The surface that this nanobody covered on thioredoxin from Breznakia took in an exposed β-strand, part of a neighbouring helix and the loop leading into it, with charged side chains around the rim. Thioredoxins are small proteins that reduce disulfide bonds.

The target sequence: MKRIYLLIIALLLVACTAKKTEDVAIELQPNKGEVVGITLNEVNQMVEDEDSFVVIFSQTYCGSCMSFFSQTDEYTTEVGLRLYDVTLDKEERSETENLELMEKHFSGFQTTPTIYVVSKGEIVGTLDSSKEEPTLDAYKTLLKESGVIK

The starting nanobody: QVQLVESGGGLVQAGDSLRVSCAGSGFTFSIDIEGWFRQAPGKEREFVASINREGRTNYADSVRGRFTISRDNAESMMYLQMNSLKPEDTAVYYCAAIVYLPLSDGTYRIKFYWGQGTQVTVSS

Predicted starting complex, target first:
């Protein structure tokens, strides 16, 4: 009874902390924001290192990715965010193998673009294009609600 | 300096065809992704078409089957062939280029370049 009770409390506490909206420790440099490409292995390592960052998963033939960048590129620069990009079709492996590597830390990924906010190795915000249009307003909402911007 | 300059816009009638062009200059790296966007008065800029380095294309649903994106690497030109034009295709058409610039640490910077636009007007 007591041991099960403690496990239930611990699980509830983990769920509550996963919904925190506290500030994310990402340094912004106004008017110096940029999009920086990294590999899938590198972003998985950043999660394992307990880094804080924002990442978009994209493909070079993804129209919604082009639409997202066209709406957000100027804003990303102005707000001063370093947005990491993993372009999945530039990886030196199959799409199936990419999805298997993404299961390590980005389980539930479905389609490009998807933007994750990661705080100390934990996903604290997601903008999933299969669930909502990745507009400029959606991007700003993601960043604000995740605690990247005020 | 890198420039993208659109041309070939004009006034046409519904059902007509038109080809808009984009001339690129000043690129020191090859372009990874080329795209066309459009903006009607009072609306947000919307995606129309893209083509990647391997020639794989994508189109907005509103233009699929009517528009064709292509490029001519020998002439440093990008094209959008627009067939069966409708009044709702009236917009300023912008070309865009995305370049992946390799850095010394093995990462890359993604650069976005935009043209100034060319007007396409489709009368009924």

Residues are numbered sequentially along each chain, without an antibody numbering scheme. All structures here were modelled, and every effect on binding was a computer's judgement of the modelled interface, never a measurement. Each variant was compared with the parent sequence, the best design up to that point, and all mutations were in the nanobody.

F112K, in CDR3, was predicted to weaken binding greatly. The phenylalanine had rested against target V35, F69 and D73. Lysine formed a salt bridge with D73 but lost V35, and the bridge apparently did not pay for bringing a charge into partly hydrophobic surroundings.

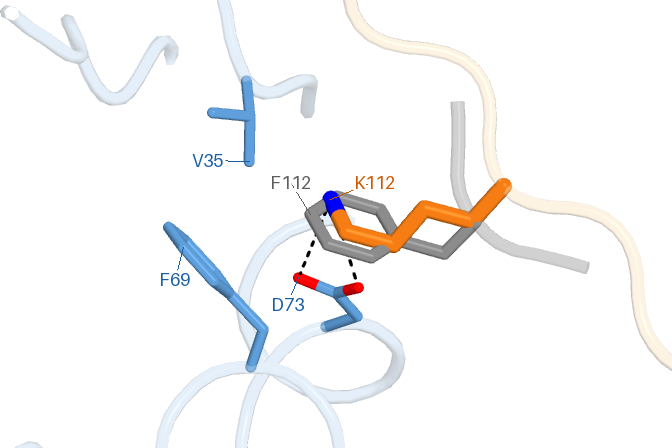
F112K beside target V35, F69 and D73, with the old side chain gray, the new one orange and target residues blue. Each close-up shows one of several predicted models, with close polar atoms joined by dashes; the text follows the consensus of the predictions, so the two can differ.

Pairing D32E in CDR1 with Y100W in CDR3 left predicted binding about the same. Glutamate reached a salt bridge with target K90, which aspartate had only grazed. Tryptophan gave up the tyrosine's hydrogen bond to target T87, but still covered T87 and K90 and added T60. Gains and losses may have cancelled, and the parent stayed.

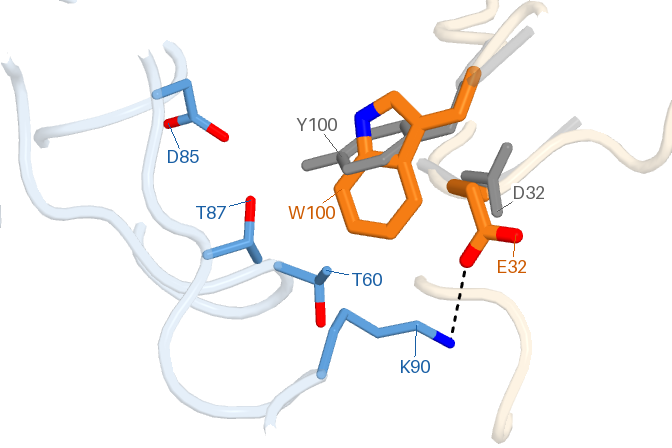
D32E and Y100W with target T60, D85, T87 and K90.

For D32F together with S50F in CDR2, the predicted effect was negative. F32 hardly reached target K90, while F50 pressed against target M66. Nanobody T107 picked up target I38, but F47 lost M66 and Y100 lost its close fit against T87. The added bulk may have displaced existing contacts.

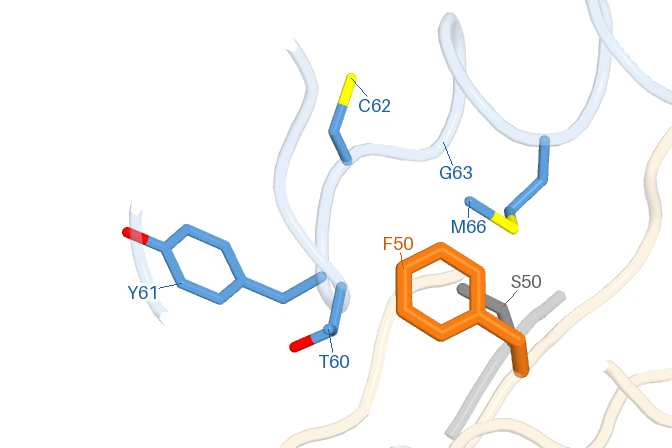
S50F near target T60, Y61, G63 and M66.

F112Y had a strongly negative predicted effect. Tyrosine differs from phenylalanine by just a hydroxyl, yet it kept only target F69, losing V35 and D73. The site seemed to accommodate that polar tip poorly.

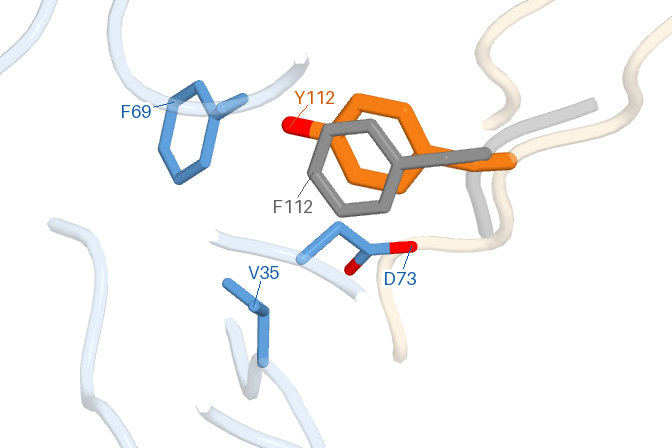
F112Y with target V35, F69 and D73.

In CDR1, I33Y was predicted to weaken binding. Tyrosine kept the isoleucine's contacts with target T60 and M66 and added a hydrogen bond to the T60 backbone. The contacts did not explain the decline.

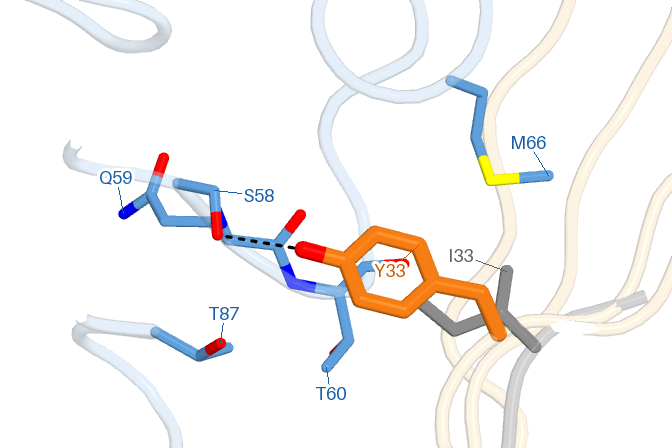
I33Y with target S58, Q59, T60, M66 and T87.

Predicted binding also weakened with I110Y in CDR3. The backbone hydrogen bond to target V35 survived, but the side chain traded target D85 for F69, and the hydrogen bond to target T87 passed from nanobody Y100 to Y108. The ring may have been too large to leave its neighbours undisturbed.

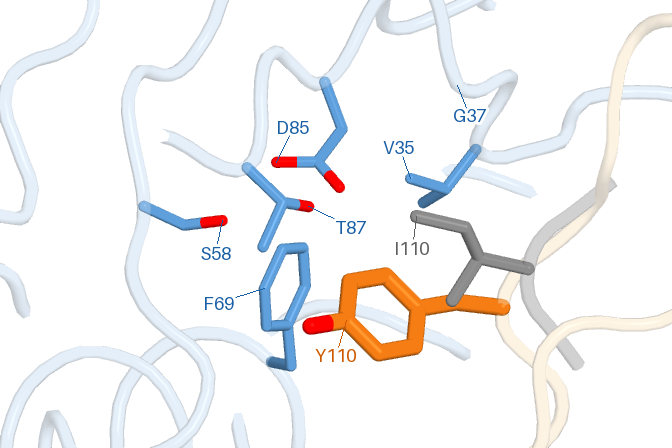
I110Y among target V35, G37, F69, D85 and T87.

I110A had a negative predicted effect too. Alanine held on to target V35, backbone bond included, but fell short of D85, and nanobody Y100 lost target T87 altogether. With both a larger and a smaller residue faring worse, isoleucine looked well sized for this spot.

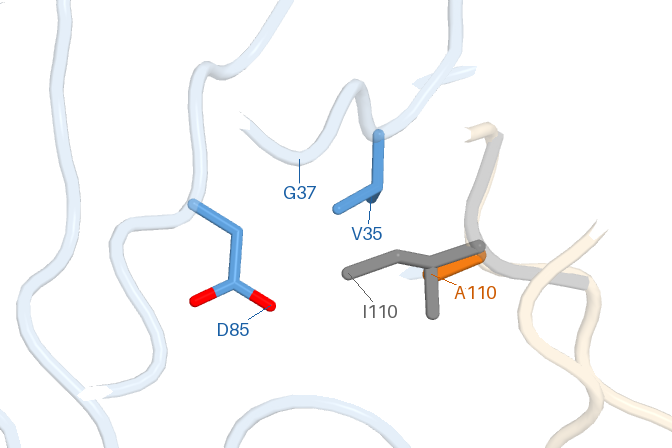
I110A with target V35, G37 and D85.

R56T, in CDR2, made no clear difference to predicted binding and was not kept. Threonine lay against target Y61 as arginine had, suggesting that this contact needed neither length nor charge.

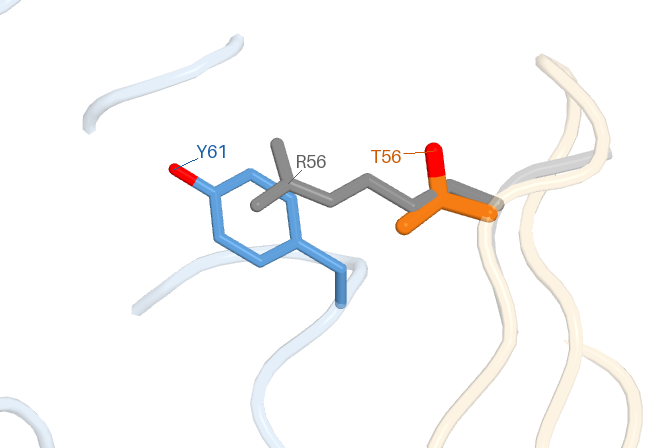
R56T next to target Y61.

G106T, in CDR3, was predicted to strengthen binding. Glycine had made no lasting contact, whereas threonine settled against target T39 and hydrogen-bonded to E42. A small side chain with both a methyl and a hydroxyl plausibly suited this polar edge. The variant became the parent.

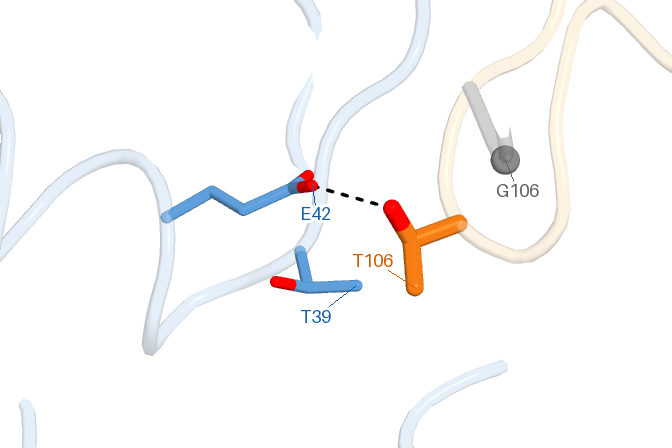
G106T with target T39 and E42.

Nearby in CDR3, Y108S had a positive predicted effect. Serine shed the tyrosine's contacts against target G37 and K90 but preserved the backbone hydrogen bond to G37, which nanobody I110 now also touched. Removing the ring may have let the loop sit more snugly along the target strand. Y108S was carried forward.

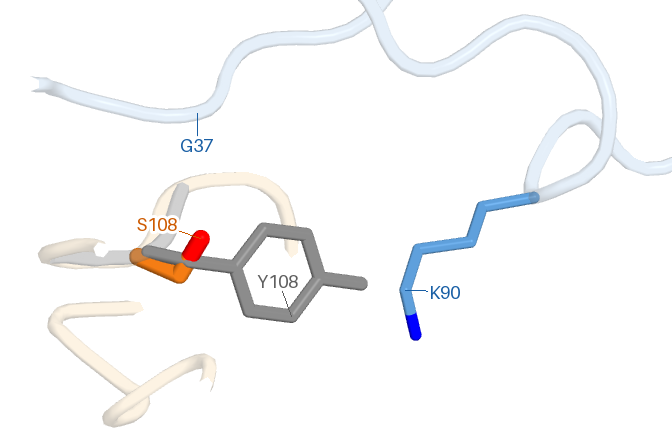
Y108S with target G37 and K90.

Combining S50D with F112L was predicted to weaken binding sharply. In the parent, S50 lay against target M66 and F112 against V35, F69 and D73. The variant could not be placed reliably on the target, so its contacts were unknown. A charge beside the hydrophobic M66 was a plausible problem, but the mutations were not separated.

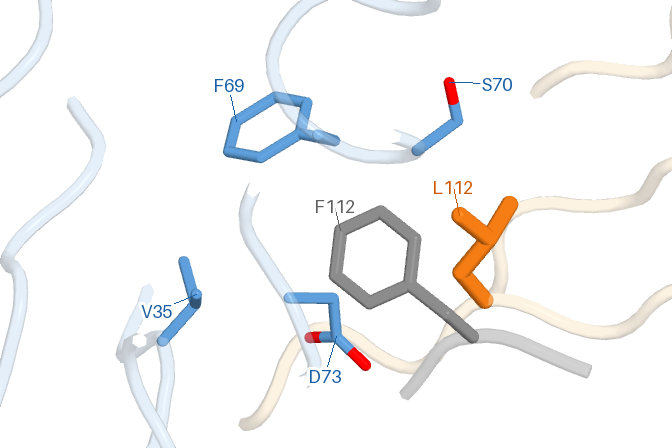
F112L with target V35, F69, S70 and D73.

With S50G, predicted binding was essentially unchanged. Glycine gave up the serine's contact with target M66, which apparently contributed little. The parent kept S50.

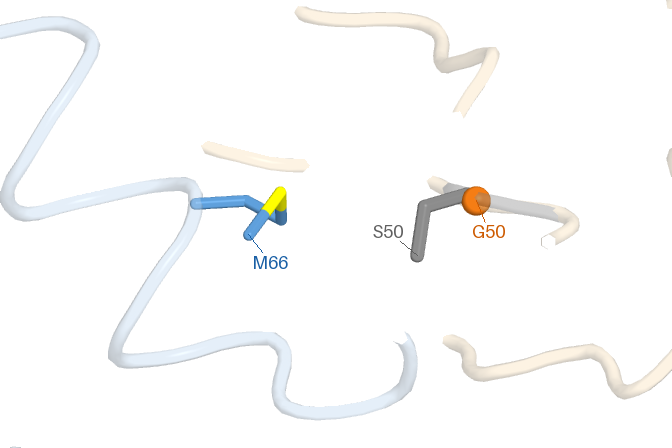
S50G beside target M66.

F112R was predicted to weaken binding. Arginine kept target F69, left V35 and D73, touched M66 and formed a salt bridge with D85. The whole nanobody shifted: its F47 and T107 gained target Y61 and I38, but I33 lost T60 and M66, and D32 lost a salt bridge to K90 present in the parent. The new charge pair seemed to come at the expense of CDR1.

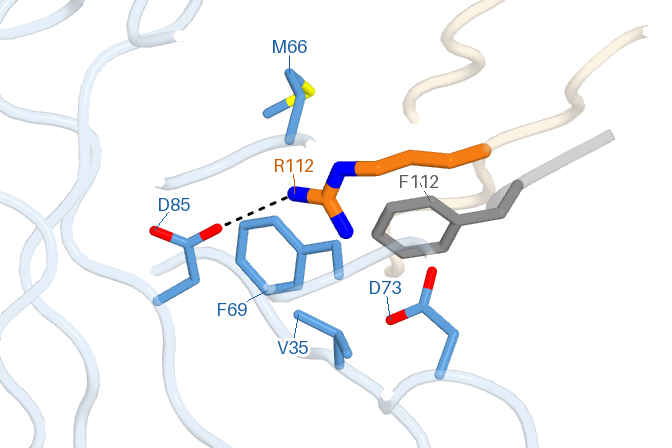
F112R with target V35, M66, F69, D73 and D85.

The predicted effect of Y100Q was negative. Glutamine touched and hydrogen-bonded to target K90 but abandoned T87. The tyrosine ring had spanned both, which was probably the more useful arrangement.

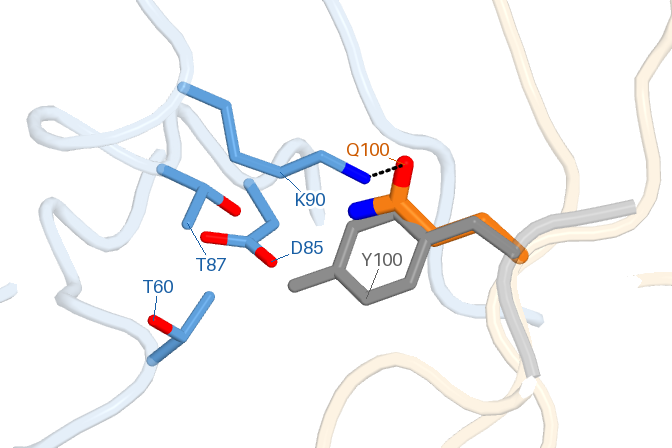
Y100Q with target T60, D85, T87 and K90.

N58A in CDR2, combined with F112L, was predicted to strengthen binding. Alanine lost the asparagine's hydrogen bond to the backbone of target Y61 and only brushed Y61 and G63. Leucine kept target D73 but not V35 or F69. These thinner contacts did not explain the gain, and neither mutation could be credited alone. Still, leucine was acceptable here, which cast more suspicion on S50D in the earlier pair. Both mutations entered the parent.

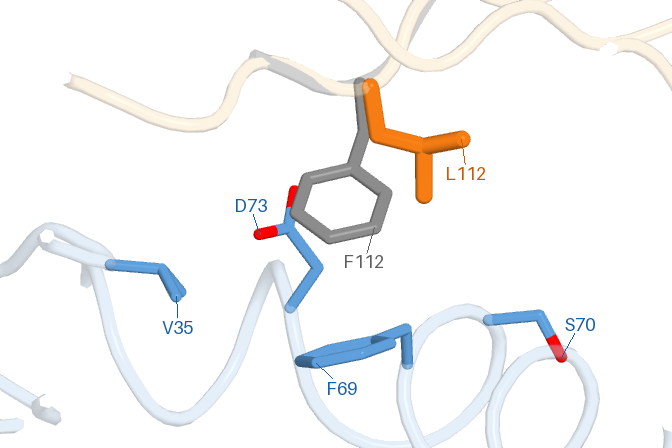
F112L with target V35, F69, S70 and D73.

A58G plus Y100D weakened predicted binding. Glycine made no lasting contact, and aspartate formed a salt bridge with target K90 while losing T87. Nanobody D32 also leaned on K90, but F47 lost target S67 and I110 lost D85. As with glutamine, K90 alone may have been too little, though A58G could have contributed.

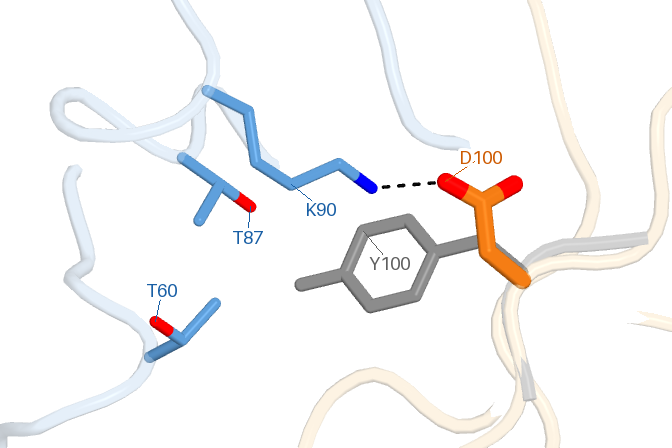
Y100D with target T60, T87 and K90.

N52W in CDR2, alongside T106L, had a large negative predicted effect. N52 had hydrogen-bonded to target T60, and T106 to E42. No dependable model of the complex emerged. Both mutations replaced a small polar residue with a larger hydrophobic one, and either could have been responsible.

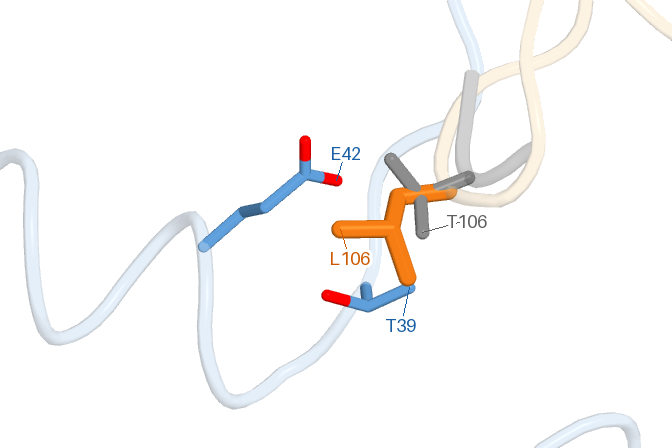
T106L with target T39 and E42.

Y100L with T106V was predicted to weaken binding substantially. Leucine kept target K90 but lost T87. Valine, shaped much like threonine, touched target T39 and E42 but had no hydroxyl to bond with E42. The missing hydrogen bonds were a likely cost, although their shares could not be told apart.

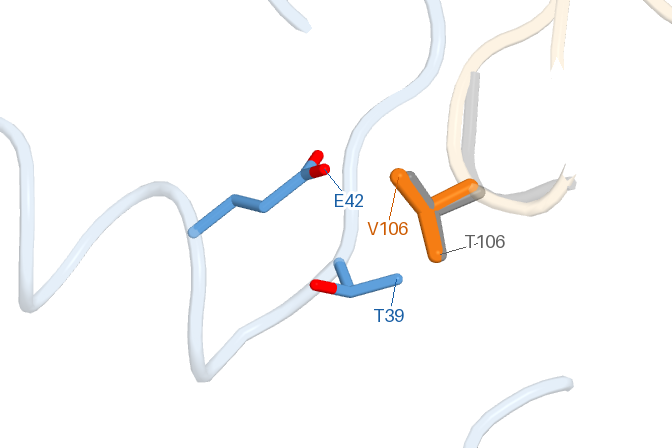
T106V with target T39 and E42.

The best design overall carried N58A, G106T, Y108S and F112L. It had a confidently modelled interface and was predicted to bind far better than the starting nanobody.

Its sequence: QVQLVESGGGLVQAGDSLRVSCAGSGFTFSIDIEGWFRQAPGKEREFVASINREGRTAYADSVRGRFTISRDNAESMMYLQMNSLKPEDTAVYYCAAIVYLPLSDTTSRIKLYWGQGTQVTVSS

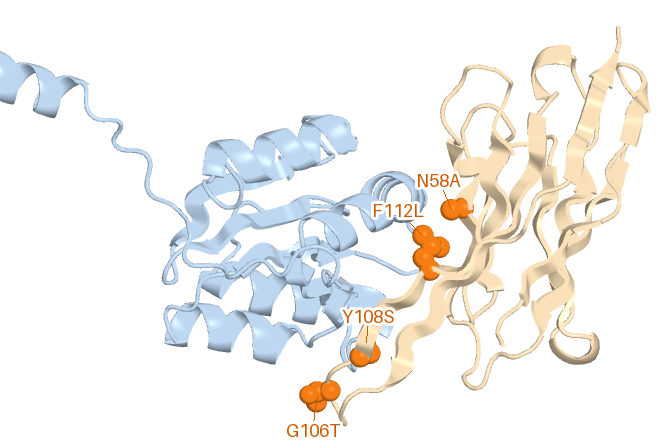
The final complex, with the target pale blue, the nanobody pale orange and side chains that differ from the start shown as orange spheres.

On this target, the predictions favored a CDR3 running along the exposed strand, with backbone hydrogen bonds from nanobody positions 108 and 110 to target G37 and V35. They preferred a small serine at 108, a medium-sized isoleucine at 110 and a threonine at 106 that could bond to target E42. At 100 they favored an aromatic ring spanning target T87 and K90. At 112 they favored a nonpolar side chain, phenylalanine or, together with alanine at 58, leucine.

The rest of the modelled interface rested on nanobody I33, F37, F47, I98 and W114 around target M66 and S70, on N52 bonding to target T60, and on salt bridges from D32 and R109 to target K90 and E34. Most of these were never varied alone. Position 56 tolerated a shorter residue, and 50 seemed best kept small and uncharged.

The predictions argued against tyrosine at 33, 110 or 112, positive charge at 112, and replacements at 100 that gave up target T87. A new salt bridge or hydrogen bond often failed to improve predicted binding, particularly when existing contacts were lost along the way.